How can a small helical protein hold a surface whose charge changes from one part to the next? The target here, the antitoxin of a RelE/RelB toxin-antitoxin system, offered acidic strands and loops, a small nonpolar patch, and a stretch of helix and loop bearing arginines.

The target sequence was: MQTVLNATDVRANFGGFIDTIVREKPQAVKRNRDVIMAFSKQQMRELLSIYELTFEYEQDEDGRYAGSIEQIEDIVADGESVNELRMELARHLVEYAIDYENNYSRYYNTPNRHKHAPYILRVLLEDNLEAVSQMFHA

The starting minibinder, 85 residues long, was: MEEIVKEYAKRMEAIVSSAKSAEEAISALEALEAEAIVVKKAKKAEFRKEYKDPERVEALIKFLENMGEVIYDIQYYIAEFKKQL

Folding the sequences together gives this model.
């Protein structure tokens, strides 16, 4: 059974709370009847890694690639190479993730957007486009 | 293609604002959703065909994104009306 810290104790030693999370384990915090879980970025990145991102594509007569993210099919792009397509898909995904974050309650409670949330969080944990582009597997 | 997206958005808004019952709204929105999905699929197929016109390719990409947004909004309203039943 996990130890649940009260919010007053966390506030009194916030540095120790962060240090425990970063160095050892996730922590639970309670305020009244509300319970939250706190994770380091690395812990969360590892948990979310099972939400794999893949893309599909076709090459047209002119050699151009057109494709989409399989997990979020409305995100489409084109490119002159598979790598260019990957980068364009990543750029659109980052834009969608930011929009999702800015409108989280509306999007999370929309049927068929709800399932995007783990992928959105996975994207939002990164701070550059190159890192996001490295998530995609063809 | 922007006009098609705007027309579906306006039809959705009209249903939401003017329906006399949750049942009526749900029925109309489900019909609109089905129609919008067919239109979007046809445009996605068009996008996957060979094109030499960069402006049309860009317009198709934008259409697919924006029509997807409208379809998500339709689905949101269907779910909200169903809570009233």

All structures and binding effects were computed, and none was tested by experiment.

At the start, binder helix 2 paired K40 with target D74 and R48 with target E56. Binder F47, together with I61 and L64 of helix 3, covered the patch around target V76. Farther along helix 3, Y72, D73 and Y76 met the target between R106 and H116. Each variant was made from the current lead, the best design up to that point, and compared with it.

R48->L/Y72->D left predicted affinity about the same, and the starting design stayed the lead. Leucine gave up arginine's links to target E56 and S68 and rested on A66, while aspartate replaced tyrosine's broad contacts with a salt bridge to target R113. The binder also shifted, letting its K44 take over E56 and S68, which may have offset the losses.

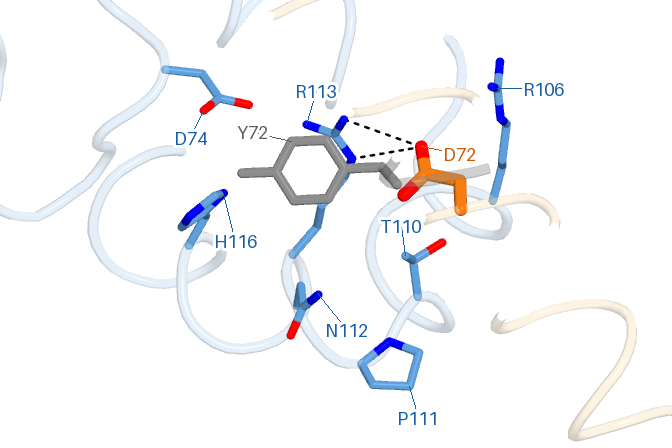
Y72->D is shown near target T110, N112 and R113, with the old side chain gray, the new one orange and the target's residues blue. Throughout, dashed lines are the polar contacts of just the one model drawn; the text follows the consensus of the predictions, so the two can differ.

With V57->S, in helix 3, the modelled interaction got much stronger. Valine had only grazed target D78, whereas serine's hydroxyl made a hydrogen bond to it, a plausibly better match for a carboxylate. Binder R48 also gained a salt bridge to target E58, and binder Y51 gained hydrogen bonds to target D60 and R64. This variant became the current lead.

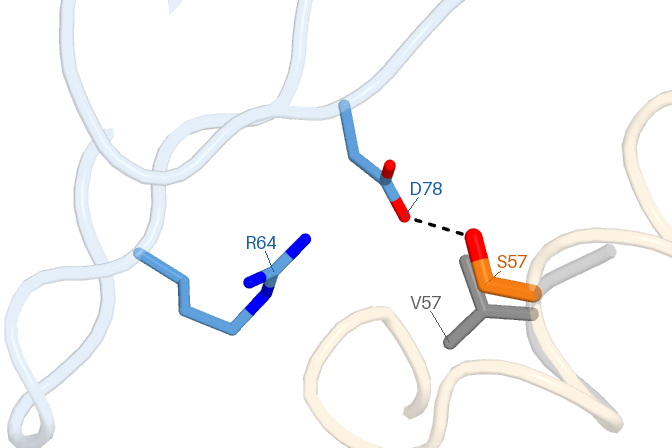
V57->S is shown with target R64 and D78.

Computed binding went down with Q75->E, which was dropped. In the current lead, this helix 3 glutamine lightly touched target P111 and N112, while glutamate packed against N112 and hydrogen-bonded to it. Those closer contacts did not explain the decline.

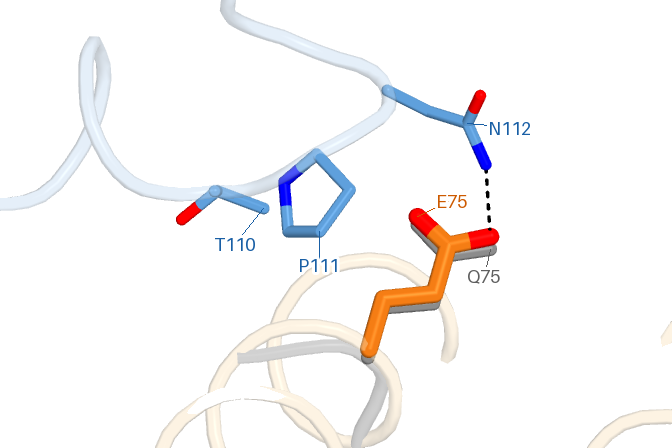
Q75->E appears beside target T110, P111 and N112.

R48->D was expected to be a much weaker binder and was set aside. Arginine had bridged target E56 and E58 and lain against G67, but aspartate barely reached E58. The likely cost was exchanging a long, positive side chain for a short, negative one beside an acidic strand.

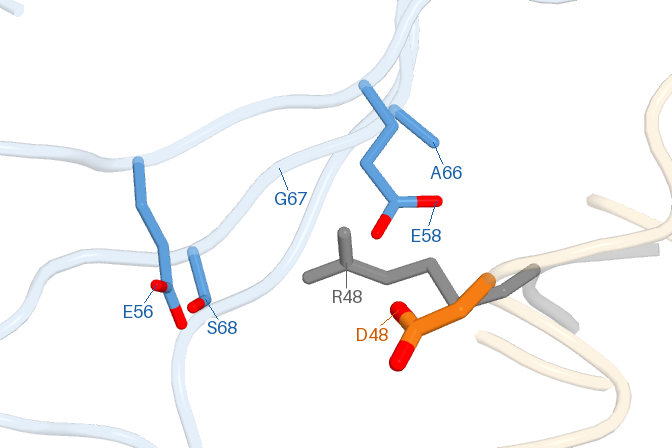
R48->D is drawn with target E56, E58 and G67.

Y51->M/Y77->L made little difference to predicted affinity and was not kept. In the binder's loop between helices 2 and 3, methionine preserved tyrosine's packing on target D60, R64, Y65 and A66, though it lost the D78 contact and a hydrogen bond to the D60 backbone. In helix 3, leucine gave up only a glancing contact with target R106.

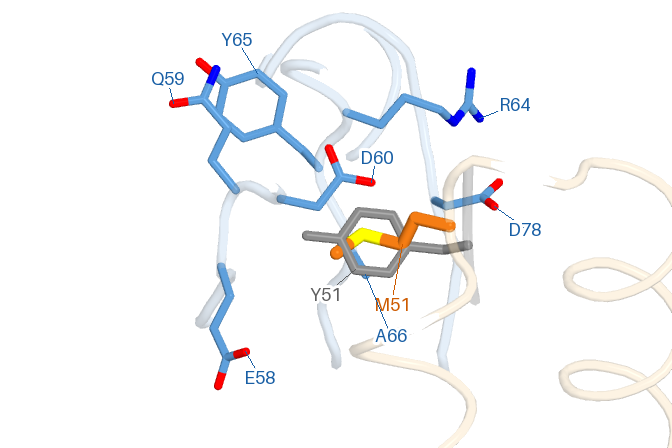
Y51->M is shown among target D60, R64, Y65 and A66.

Predicted affinity was far lower for Y72->W, so tyrosine stayed. Its ring had rested against target T110, N112 and R113. The larger indole may have been hard to accommodate there, but the variant could not be placed reliably on the target, leaving its contacts unknown.

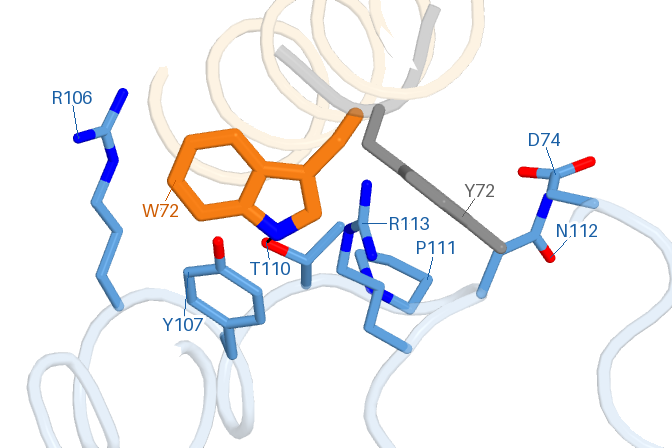
Y72->W is shown near target T110, N112 and R113.

K52->V raised computed binding and was carried forward. The binder's loop lost a salt bridge to target D62, and valine found no lasting partner. Elsewhere, binder F47 gained a backbone hydrogen bond to target R64 and packing on A77, while binder Y51 moved from target D60 to D62. The benefit may have come from this rearrangement, although binder R48 also lost its bridge to target E58.

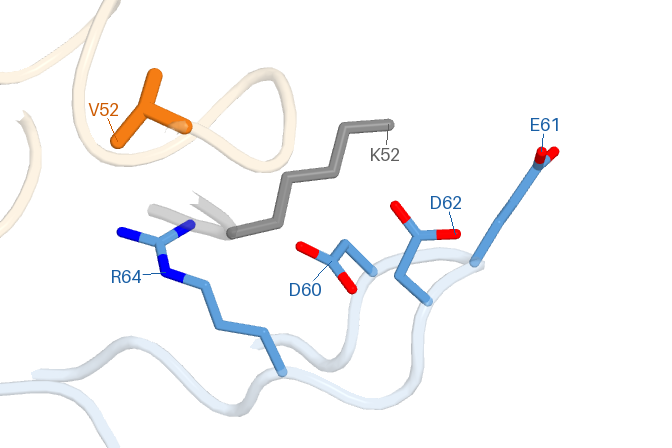
K52->V appears with target D60, E61, D62 and R64.

E50->P/E65->H strengthened the modelled interaction and became the current lead. In the loop, proline settled against target D60, which glutamate had only brushed, and the backbone of binder K49 gained a hydrogen bond to target R64. In helix 3, histidine made no stable contact but removed a negative charge near target E95. Reduced repulsion and a stiffer loop were both plausible causes, and neither substitution was tried alone.

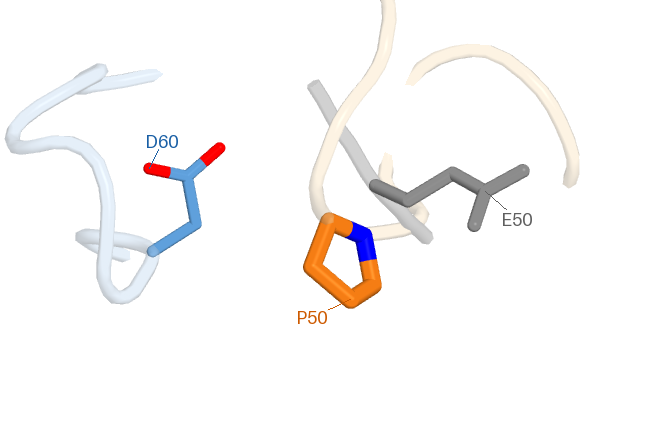
E50->P is shown beside target D60.

Computed binding held roughly steady with K44->I/P50->R, and the lead was unchanged. Isoleucine in helix 2 lost lysine's hydrogen bond to the backbone of target E73. Arginine traded proline's packing on target D60 for a salt bridge to E61. The effects may have cancelled, or both may have been small.

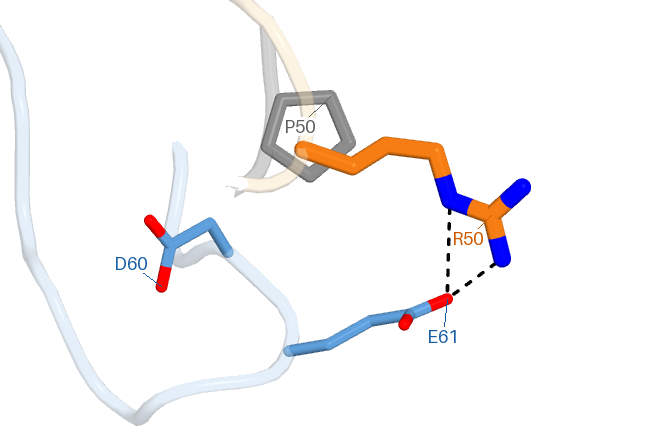
P50->R is drawn with target D60 and E61.

For Y51->Q, predicted affinity hardly moved, and tyrosine was retained. Glutamine lost the hydrogen bond to target E61 and the packing on E61 and D62, but its backbone still bonded to target D60. This suggested that the loop did not depend on an aromatic ring here.

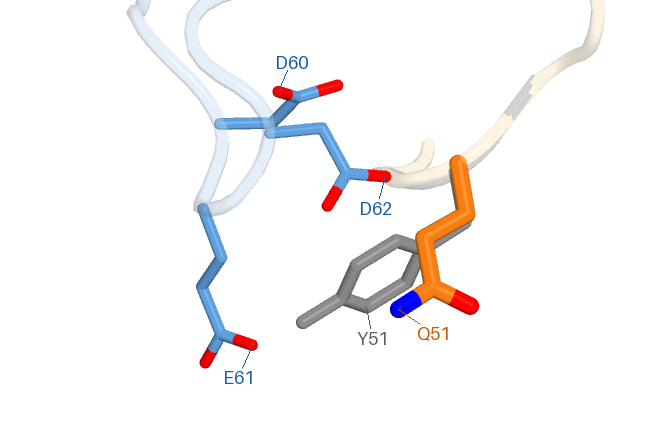
Y51->Q is shown near target D60, E61 and D62.

The modelled interaction got weaker with I61->L, which was not adopted. Isoleucine had reached from helix 3 to both target V76 and A77. Leucine touched only V76, and binder L64 lost its own contact with that valine. Since the two side chains are isomers, the position of the branch probably mattered for the fit.

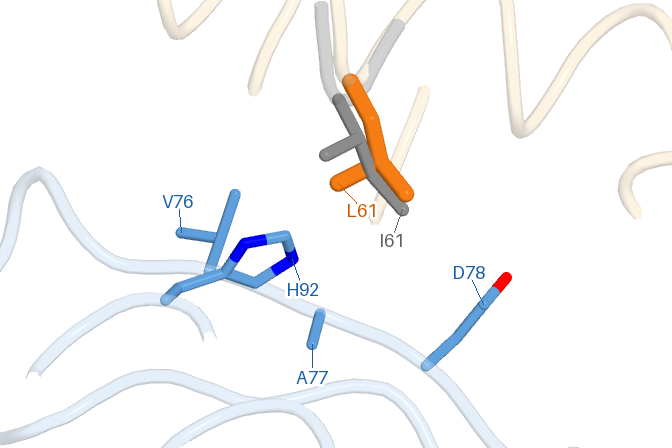
I61->L appears with target V76 and A77.

Y76->F was expected to bind about as well as the current lead and did not replace it. Either ring, projecting from helix 3, lay against target R106 and T110, so the hydroxyl appeared dispensable.

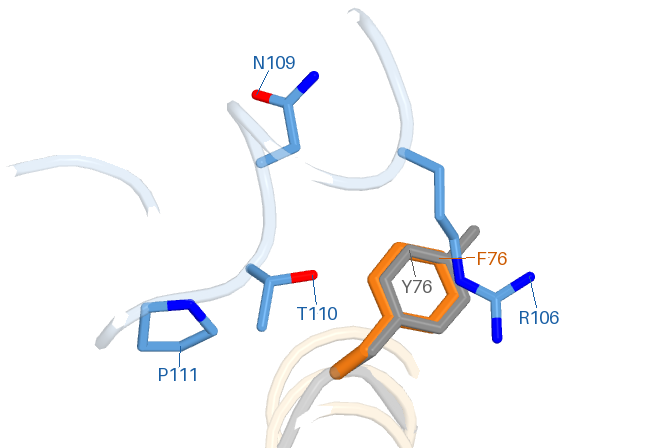
Y76->F is shown beside target R106 and T110.

With K44->H/Y76->D, computed binding fell sharply, and the pair was discarded. Histidine lost the hydrogen bond to target E73's backbone. Aspartate formed a salt bridge to target R106 and a hydrogen bond to T110, but the ring's packing on R106 was gone. Because an earlier variant had tolerated losing binder K44, the missing ring was the likelier cause, though this pair could not establish that.

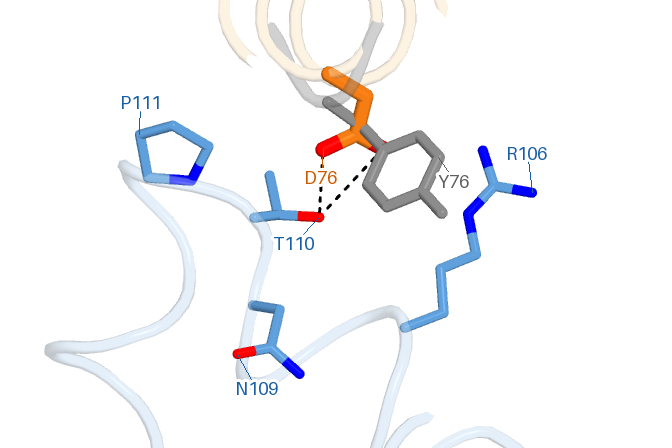
Y76->D is drawn with target R106 and T110.

V52->Y/Y72->Q gave a much lower predicted affinity and was left behind. Binder position 52, by now resting on target R64, kept that contact. Glutamine still touched target T110 and R113 and hydrogen-bonded to the latter, but lost N112. The binder shifted, and its backbone hydrogen bonds to target R64 and D60 disappeared. That wider disruption may have been the cost, but it could not be assigned to either substitution.

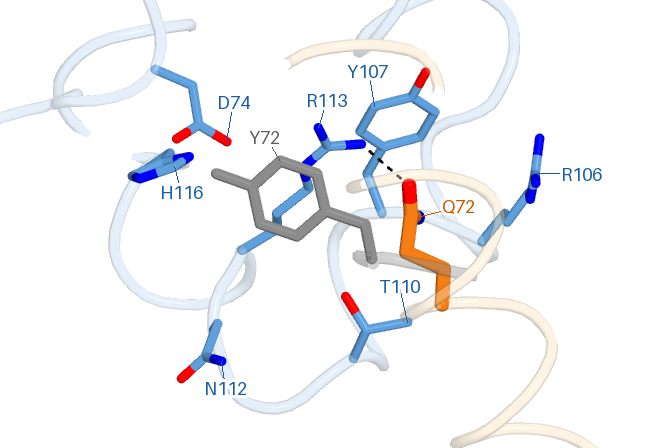
Y72->Q is shown among target T110, N112 and R113.

D73->E left the modelled interaction essentially unchanged, and aspartate stayed. Both acids formed a salt bridge from helix 3 to target R106, whose flexible side chain could presumably accommodate the extra methylene.

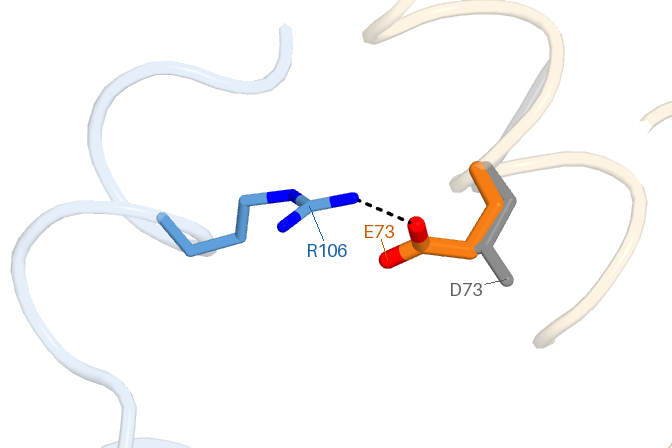
D73->E appears beside target R106.

L64->Y was expected to be a weaker binder and was not kept. Tyrosine preserved leucine's contact with target V76 and added D74, while binder Y51 lost its backbone hydrogen bond to target D60. The ring may have been too bulky for this part of helix 3, though the contacts alone gave no clear reason.

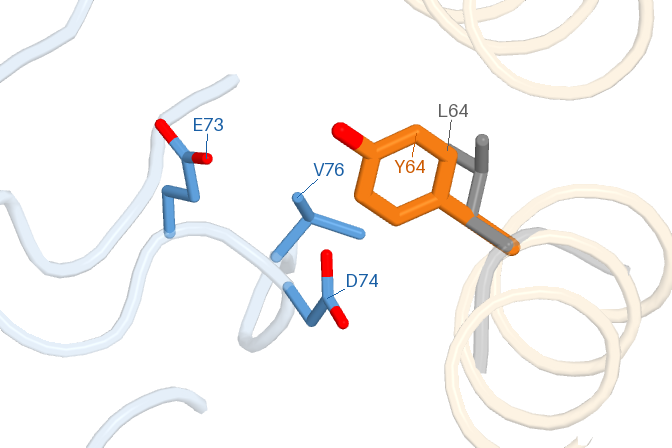
L64->Y is shown with target E73, D74 and V76.

On its own, R48->L lowered predicted affinity, so arginine remained. Leucine still lay on target A66 but could supply neither the hydrogen bond to its backbone nor the salt bridge to E56. Its earlier tolerance alongside Y72->D may have depended on that variant's shifted pose, in which binder K44 stood in for the arginine.

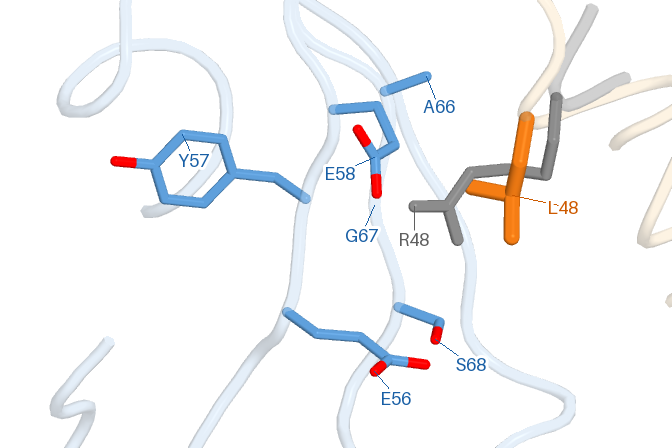
R48->L is drawn near target E56, E58 and A66.

Computed binding went up with L64->V/E69->N, which became the current lead. In helix 3, the smaller valine touched target D74 as well as V76, and asparagine made a hydrogen bond to target R113 where glutamate had most recently formed a salt bridge. Binder K40 gained packing on target D74, while binder K44 and R48 gained salt bridges to target D74 and E58, respectively. Helix 2 may therefore have seated better, though neither substitution could be credited alone. Binder Y51 again lost its backbone bond to target D60, so that loss was unlikely to explain the L64->Y result by itself.

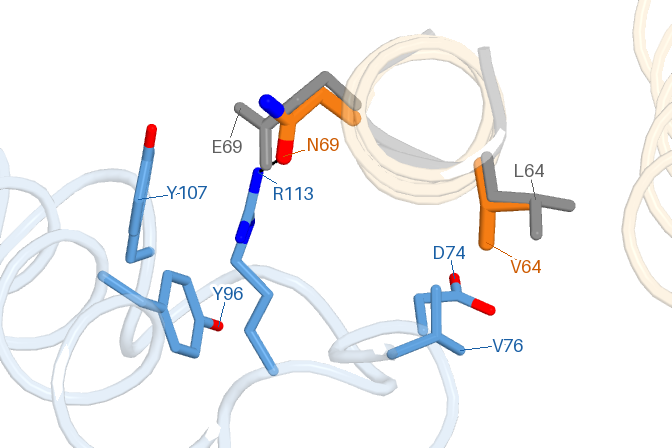
L64->V/E69->N is shown with target D74, V76 and R113.

That variant was the best overall, carrying E50->P/K52->V/V57->S/L64->V/E65->H/E69->N. Its predicted affinity was far higher than the starting design's, and its interface was modelled with confidence.

Its sequence was: MEEIVKEYAKRMEAIVSSAKSAEEAISALEALEAEAIVVKKAKKAEFRKPYVDPERSEALIKFVHNMGNVIYDIQYYIAEFKKQL

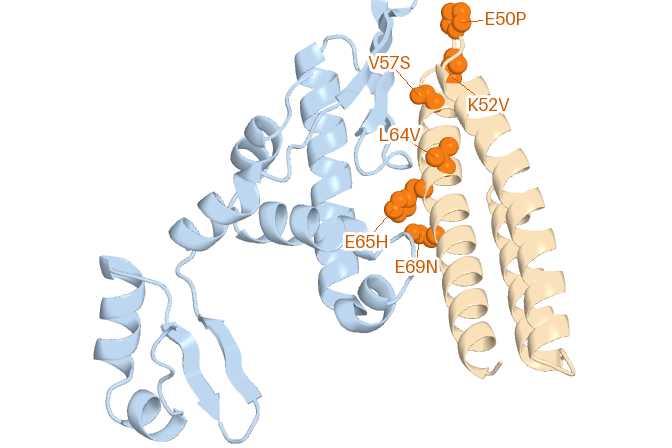
The final complex is shown with the target pale blue, the binder pale orange and the side chains that differ from the start as orange spheres.

Along the target's acidic surface, the predictions favored positive charges and hydrogen bond donors: binder R48 facing target E56 and E58, and a small hydroxyl at binder 57 facing target D78. Binder K40 and K44 also paired with target D74, though neither was tested alone. Over target V76 and A77, the preferred design combined F47, which was never varied, with beta-branched nonpolar residues at 61 and 64. The binder's loop held target R64 through its backbone and accepted several side chains at 50 and 51.

Facing the target's arginines, the predictions favored tyrosine at binder 72 and an aromatic ring at 76, with either acid serving at 73. They argued against aspartate or leucine at 48, leucine at 61, tyrosine at 64, tryptophan at 72 and glutamate at 75. They also gave no reason to trade the rings at 72 and 76 for polar side chains, even when the exchange offered a new salt bridge or hydrogen bond.